# Edits to an antibody Fv directed at a bacterial NIPSNAP domain-containing protein

Target sequence (possibly a single domain of the protein): MSIARVTMVEYKEEGTMEILEKVYGEYRDEWFPNLEQVINIKTGPTTAISIALYPSFEEAEKNLAGRDKMVKVLEPHIKEQFYYEG

Starting Fv: VH: EVQLVQSGAEVKKPGESLKISCKGSGYSNSIYTIGWVRQMPGKGLEWMGMILPTVGDTRYSPSFQGQVTISADKSITTAYLQWSSLKASDTAMYYCARKDFSDSDAVFDPWGQGTLVTVSS VL: DIVMTQTPLSSPVTLGQPASISCRSSQSLVKGDGNTYLSWLQQRPGQPPRLLIYKASNRFSGVPDRFSGSGAGTDFTLKISRVEAEDVGVYYCMQDRNLRNTFGGGTKVEIK

This is the structural model for those sequences.
């Protein structure tokens, strides 16, 4: 059964999500090789929900280095975020 | 108008170190990568590697892995290409190019004017 | 790494006549968005490279309409409909499909 990692985010500026999707598109194969699917839901001009699916918690943990790099890219542009998994 | 201005030509001897620069202007706090390209005299273009300055993430072509160091100082919008010990075979023109993810197309444009490095006894 | 093979190595042309340059990649340059990540660069004598065409067929800003790109997957063509003196130089294809960009070997266009 797949595991979901859910992030609720508010960005500092409009248009940030679109820029970050391009960065994600370039780095996905190297930073997130174990990712089954990601669902990005724009909930407002500066707000979004991202749902990342992995085969298991074990497989999700293999992407921690890539996630840390993506977090550093995101960090200057995030006003607030919330994270959980199950 | 975004421009990349590279440091001036260098004449060096084998065994010396060198750090050349690629400074962006016209700017932004945008997310971008800087690529480095070598062109040996009379030869074609060779991709050396790139850096994402936001995180310091680098990628090197296999031919250049371990041969050069790519780095950046985001605070002054400058990327660097660095050798710890130059060889005569490092004689070449070196270009930088920028891909800005805030641009709709996210392509390598602009290119720097080039830095000629000559390594000879 | 993705190998890019260009032909011809040299293309001498009569002023005002067309030129056609081919590029082949060792694997598909199409990504999940359906776009083909192939660029064409021009390098005039003594100058840095400049972007002409991106995503196989899109002309970059400021590039004359006599330049056109075509192809998909692994086989690509750059055409110059009427070669002018300023078009002398070396043309490179470049793949931007992954983080390890690679170039074709280049095609020298010159006036005969």
């Amino acid at each position: 059964m797949s595991i979901a990692r859910v992030t609720m985010v508010e960005y500092k500026e409009e248009g940030t999500m679109e820029i970050l999707e391009k960065v994600y598109g370039e780095y996905r194969d190297e930073w997130f090789p174990n990712l089954e699917q990601v669902i990005n839901i724009k909930t407002g001009p500066t707000t979004a929900i991202s749902i990342a699916l992995y085969p298991s918690f074990e497989e999700a943990e293999k992407n921690l280095a890539g996630r840390d790099k993506m977090v550093k890219v995101l960090e200057p542009h995030i006003k607030e975020q919330f994270y959980y998994e199950g | 108008e975004v421009q990349l201005v590279q440091s001036g030509a260098e004449v060096k001897k084998p065994g010396e170190s060198l750090k050349i620069s690629c400074k962006g202007s016209g700017y932004s706090n945008s997310i971008y990568t800087i690529g480095w390209v070598r062109q040996m005299p009379g030869k074609g273009l060779e991709w050396m590697g790139m850096i994402l300055p936001t995180v310091g993430d680098t990628r090197y072509s296999p031919s250049f892995q371990g041969q050069v160091t790519i780095s950046a100082d985001k605070s002054i919008t400058t990327a660097y290409l660095q050798w710890s010990s130059l060889k005569a075979s490092d004689t070449a023109m070196y270009y930088c190019a920028r891909k800005d993810f805030s641009d709709s197309d996210a392509v390598f444009d602009p290119w720097g004017q080039g830095t000629l490095v000559t390594v000879s006894s | 790494d993705i190998v890019m093979t260009q032909t011809p190595l040299s293309s001498p042309v009569t002023l005002g006549q067309p030129a056609s340059i081919s590029c082949r990649s060792s694997q598909s340059l199409v990504k999940g968005d359906g776009n083909t990540y192939l660029s064409w660069l021009q390098q005039r004598p003594g100058q840095p490279p400049r972007l002409l065409i991106y995503k196989a067929s899109n002309r970059f800003s400021g590039v004359p309409d006599r330049f056109s790109g075509s192809g998909a997957g692994t086989d690509f063509t750059l055409k110059i409909s009427r070669v002018e003196a300023e078009d002398v130089g070396v043309y490179y294809c470049m793949q931007d499909r992954n983080l390890r960009n690679t170039f074709g070997g280049g095609t020298k266009v010159e006036i005969k």

Binder residues carry the prefix H: (heavy chain) or L: (light chain), and target residues carry none. Numbering is sequential along each chain and follows no antibody scheme.

The site is helical, with a hydrophobic patch (V23, Y27, W31, V73) accompanied by acidic E26 and E30 and basic K22, K69 and K72. In the starting design, CDR-H2 lies against Y27, W31, K72 and V73, CDR-H3 covers I19, K22, V23 and E26, and the light chain reaches G25 and Y27. All structures and outcomes described here are model predictions, not experimental results.

## H:D57M

Due to H:D57M, the predicted interaction is undermined. In CDR-H2, H:D57 rests against W31 and forms a salt bridge with K69. Methionine cannot pair with lysine, which may explain the loss, although the candidate cannot be placed reliably on the target. The starting design remains the current lead.

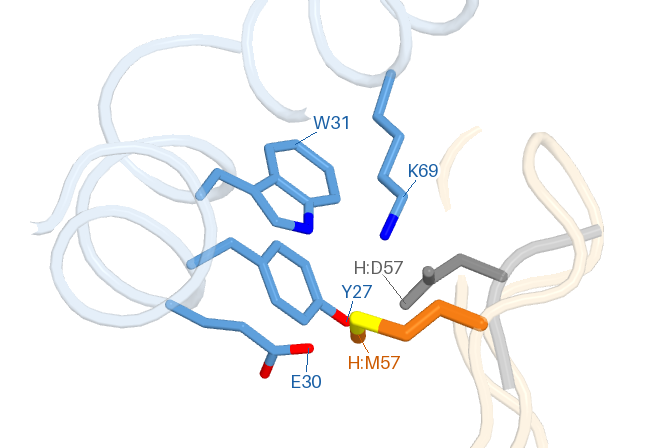
H:D57M beside target Y27, E30, W31 and K69, with the old side chain in gray, the new one in orange and target residues in blue. Dashes in these pictures mark polar contacts in a single prediction; the text goes by what most predictions agree on, which may be fewer bonds.

## L:K31T

L:K31T, applied to the current lead, yields a looser predicted binder. The CDR-L1 lysine donates a hydrogen bond to the backbone of G25. Threonine may be too short to do so, but the modelled complex is too uncertain to confirm this. The edit is dropped.

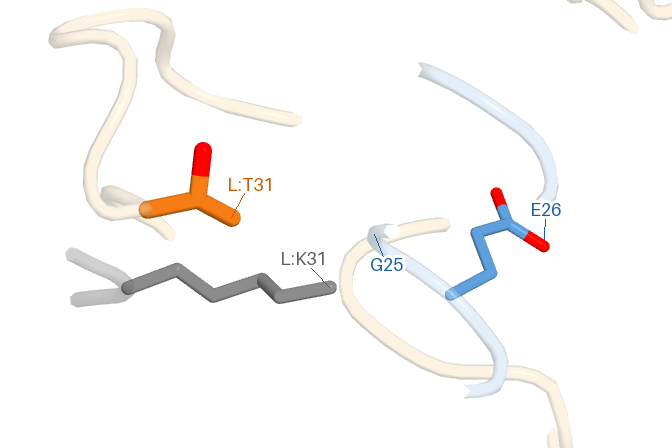
L:K31T beside target G25 and E26.

## H:T33V/H:V55E

Variant H:T33V/H:V55E shows essentially no change in computed affinity. In CDR-H1, H:V33 only grazes Y27, as the threonine does. In CDR-H2, H:E55 keeps the contacts with K72 and V73 and adds K69, yet forms no salt bridge with either lysine. H:T54 meanwhile loses V73, so gains and losses may cancel. Neither edit is kept.

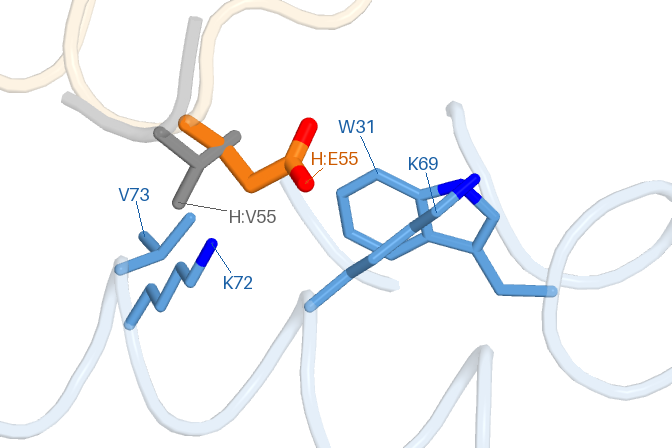
H:V55E beside target W31, K69, K72 and V73.

## H:V55W/H:F101M

The prediction for H:V55W/H:F101M reads as a loss in affinity. In the current lead, H:V55 touches K72 and V73, while H:F101 in CDR-H3 lies across K22, V23 and E26. The candidate has no dependable bound structure. Tryptophan may crowd its site, or methionine may replace the flat ring poorly, and the two effects cannot be separated. Both edits are dropped.

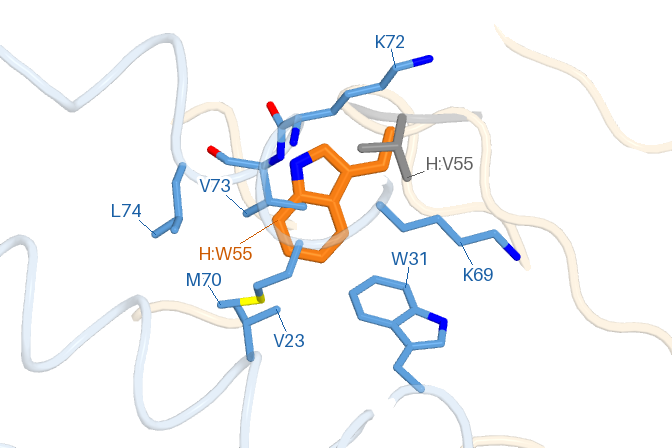
H:V55W, overlaid on the earlier design's pose, with target V23, W31, K69, M70, K72, V73 and L74.

## H:A106P

Due to H:A106P, the predicted interaction is reinforced. The CDR-H3 alanine scarcely reaches K22, whereas proline packs against it. The ring offers more nonpolar surface to the lysine's aliphatic stem and may also stiffen the loop. This candidate becomes the current lead.

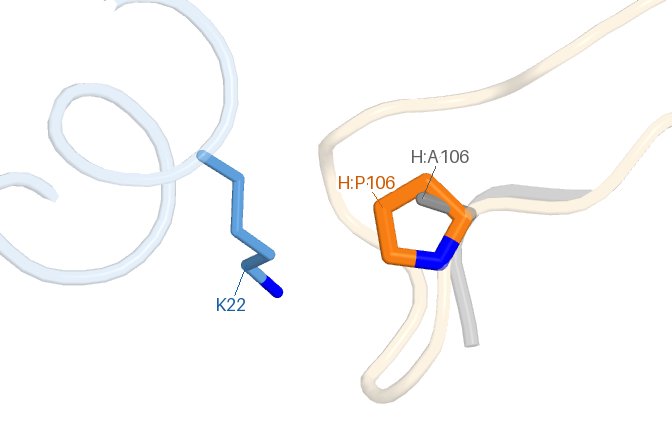
H:A106P beside target K22.

## H:P106D

H:P106D yields a binder predicted to be looser than the current lead. Aspartate exchanges packing against K22 for a salt bridge with it, while L:K31 loses its hydrogen bond to G25 and L:L99 its contact with E30. The new ion pair apparently does not repay these losses. Proline is retained.

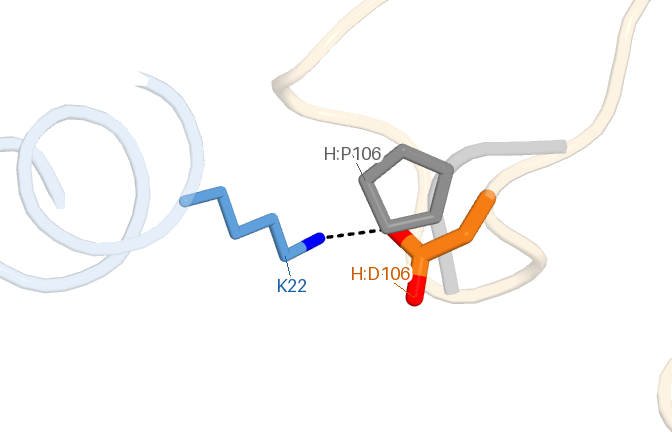
H:P106D beside target K22.

## H:D57L/H:S104T

Variant H:D57L/H:S104T shows a loss in computed affinity, and its placement on the target is unresolved. H:S104 in CDR-H3 only brushes K22, whereas H:D57 engages W31 and K69. As with methionine earlier, removal of the salt bridge is a plausible cause, though H:S104T may contribute. Neither edit is kept.

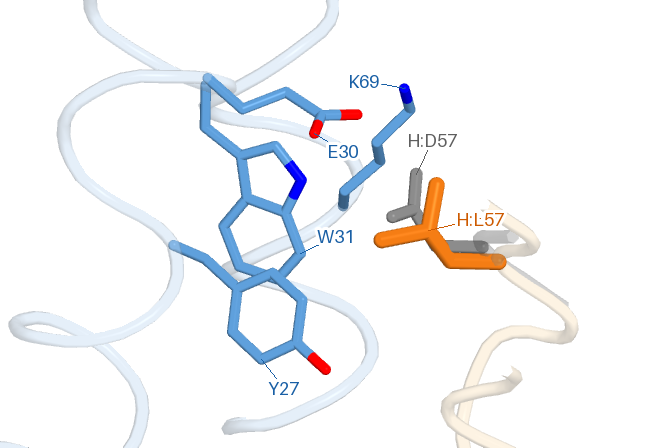
H:D57L beside target Y27, E30, W31 and K69.

## H:N29D/H:G56S

The prediction for H:N29D/H:G56S reads as a gain in affinity. Neither position, in CDR-H1 and CDR-H2 respectively, touches the target consistently before or after editing. Nearby, H:T33 settles against Y27 and H:I31 loses V73. These contacts do not clearly explain the gain, which could reflect altered loop shape. The pair is carried into the current lead.

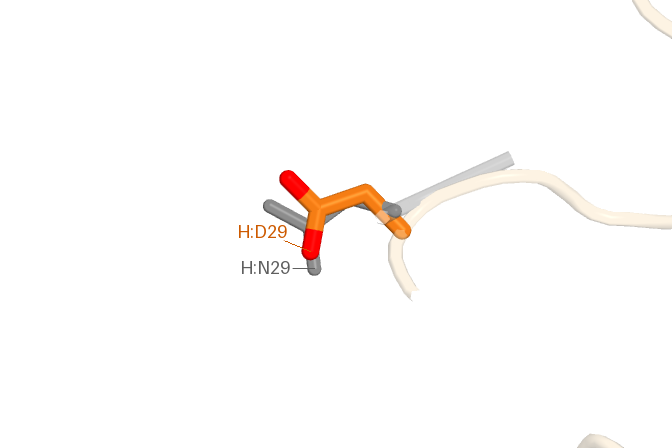
H:N29D, with no target residue close enough to be drawn.

## L:K31Y

Due to L:K31Y, the predicted interaction is severely undermined. Tyrosine still hydrogen-bonds to the backbone of G25, so the contacts do not account for the loss. Both threonine and tyrosine remove a positive charge near E26, which itself lies close to L:D96. The lysine may therefore serve to ease repulsion between these acids, and it is retained.

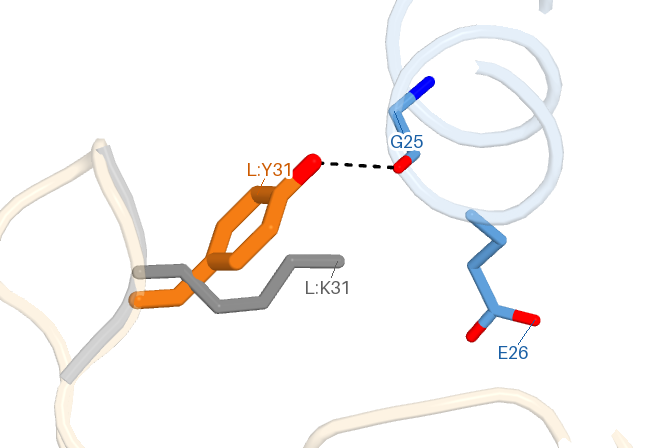
L:K31Y beside target G25 and E26.

## H:S104F

H:S104F yields a binder predicted to be about equivalent to the current lead. Serine makes only glancing contact with K22. H:F104 gains a backbone hydrogen bond to that residue as H:F101 loses one, suggesting an even exchange, and the new ring finds no steady packing partner. The edit is not adopted.

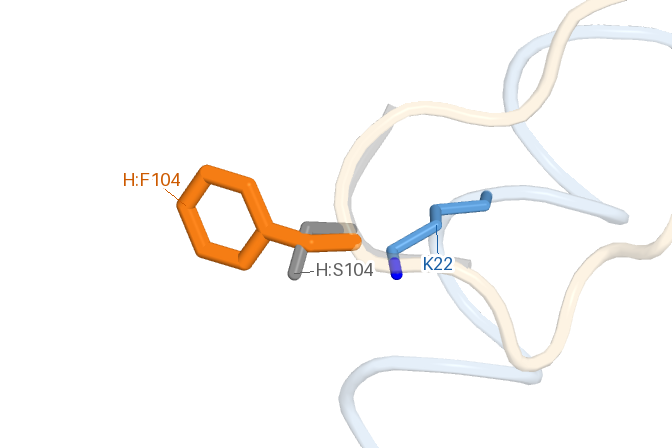
H:S104F beside target K22.

## H:L52M/H:T54W

Variant H:L52M/H:T54W shows a large loss in computed affinity. In CDR-H2, H:L52 spans Y27 and W31, but methionine reaches only Y27, and H:D57 also loses its contact with Y27. H:W54 keeps V73, adds P76 and hydrogen-bonds to the K72 backbone. These additions seem to matter less than the fit against the target's aromatic pair, although neither edit is tested alone. Both are dropped.

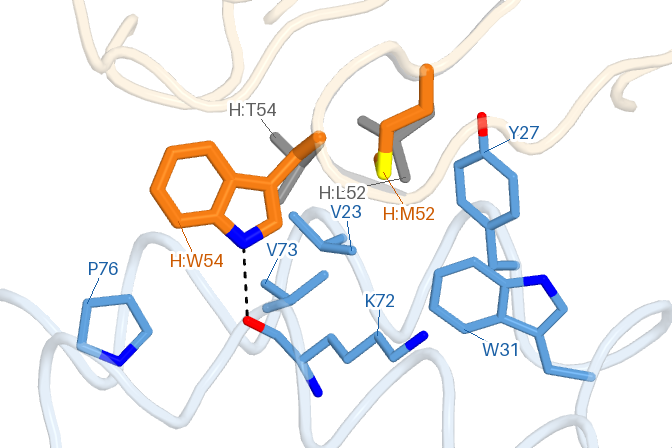
H:L52M/H:T54W beside target V23, Y27, W31, K72, V73 and P76.

## H:L52W/L:K31Y

The prediction for H:L52W/L:K31Y reads as a large loss in affinity, with no trustworthy bound arrangement. Tryptophan may be too bulky for the leucine's place against Y27 and W31. However, L:K31Y alone already produces a large predicted loss, so the share due to H:L52W is unknown. The current lead stands.

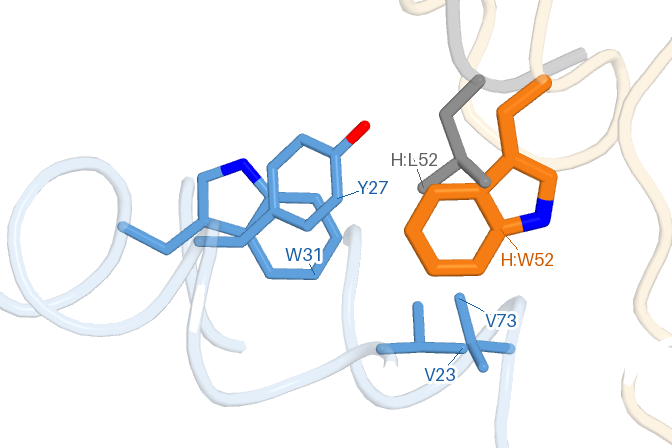
H:L52W beside target V23, Y27, W31 and V73.

## H:T54Y/L:L99V

Due to H:T54Y/L:L99V, the predicted interaction is undermined. H:Y54 touches V73 as threonine does. In CDR-L3, L:V99 keeps Y27 and E30 and adds packing and a backbone-to-backbone hydrogen bond with E26. L:R100 gains a salt bridge with E30, and H:D57 a hydrogen bond to Y27. Against this, H:T33 no longer packs against Y27, nor H:K99 against E26. The contacts give no clear explanation, and neither edit is kept.

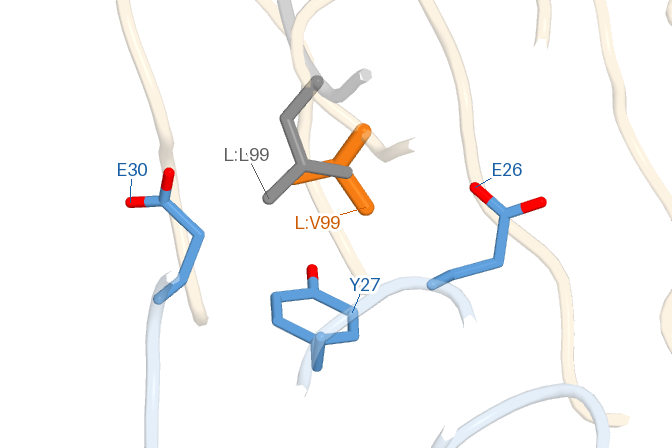
L:L99V beside target E26, Y27 and E30.

## H:T54D/H:V55A

H:T54D/H:V55A, applied to the current lead, yields a tighter predicted binder. H:D54 still touches V73, and H:A55 keeps W31 and K69 while releasing K72. H:I31 gains V73 and H77, and H:D57 now packs against K69. A smaller side chain may let the loop sit closer, and the added acid may suit the nearby lysines, though it forms no salt bridge. Both edits enter the current lead, their separate contributions unknown.

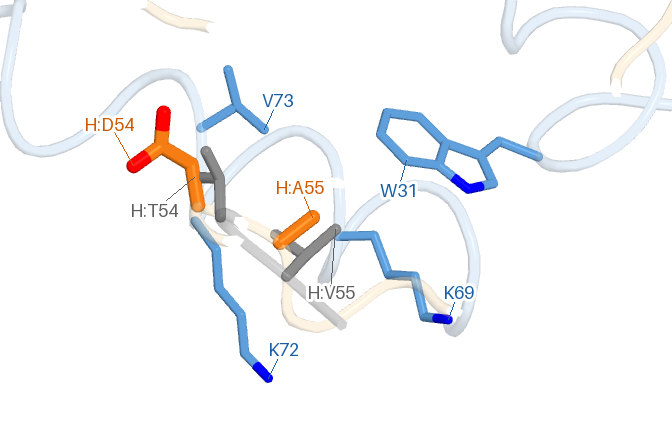
H:T54D/H:V55A beside target W31, K69, K72 and V73.

## H:A55V/H:P106N

Variant H:A55V/H:P106N shows a large loss in computed affinity. The restored valine adds K72 and V73, but H:D57 loses its packing against Y27 and K69, and H:T33 loses Y27. H:N106 keeps K22 and hydrogen-bonds to E26. Valine may hold CDR-H2 away from the target, asparagine may loosen CDR-H3, or both may occur. The edits are dropped.

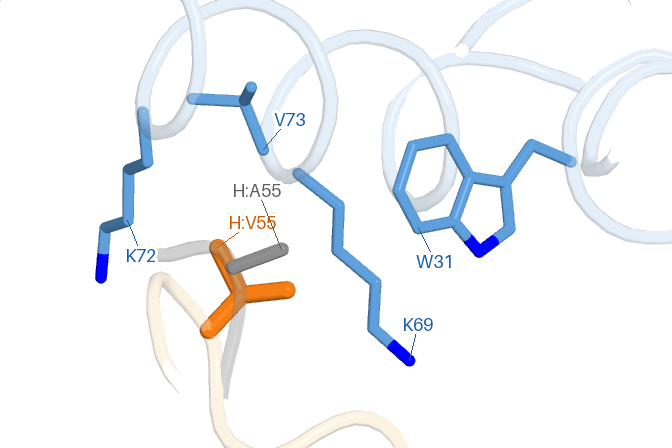
H:A55V beside target W31, K69, K72 and V73.

## H:N29D/H:T54D/H:V55A/H:G56S/H:A106P

The best design overall combines these edits: VH: EVQLVQSGAEVKKPGESLKISCKGSGYSDSIYTIGWVRQMPGKGLEWMGMILPDASDTRYSPSFQGQVTISADKSITTAYLQWSSLKASDTAMYYCARKDFSDSDPVFDPWGQGTLVTVSS VL: DIVMTQTPLSSPVTLGQPASISCRSSQSLVKGDGNTYLSWLQQRPGQPPRLLIYKASNRFSGVPDRFSGSGAGTDFTLKISRVEAEDVGVYYCMQDRNLRNTFGGGTKVEIK

It is predicted to bind far better than the starting design, with moderate confidence in the modelled interface.

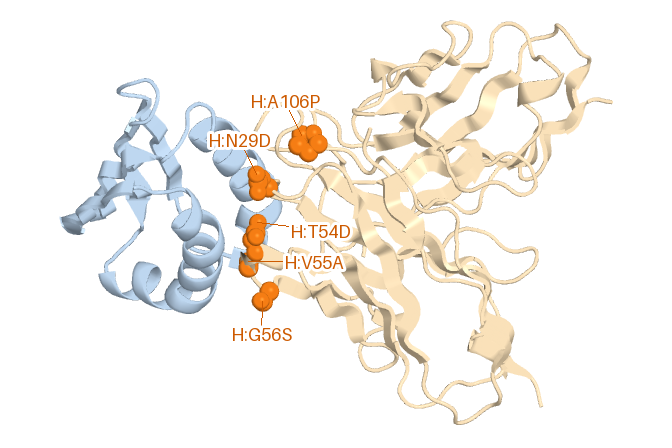
The whole final complex, with the target in pale blue, the binder in pale orange and side chains that differ from the start as orange spheres.

The predictions favor compact packing against Y27 and W31, supplied by H:L52 together with H:T33, H:A55, H:D57 and L:L99, while H:I31 covers V73 and H77. Around this patch they favor complementary charges: H:D57 for K69, H:R59 for E30, H:K99 for E26, and L:K31 near G25 and E26. Of these, H:R59 and H:K99 are supported by their contacts alone. Along K22 and V23, the favored design presents the rings of H:F101 and H:P106.

The predictions disfavor a nonpolar replacement for H:D57, a neutral one for L:K31 and a polar one for H:P106. Aspartate and alanine are favored as a pair at H:54 and H:55, whereas every candidate with a large aromatic residue at H:52, H:54 or H:55 fares worse, though always alongside a second edit. New hydrogen bonds or salt bridges appear not to help when they come at the expense of existing packing.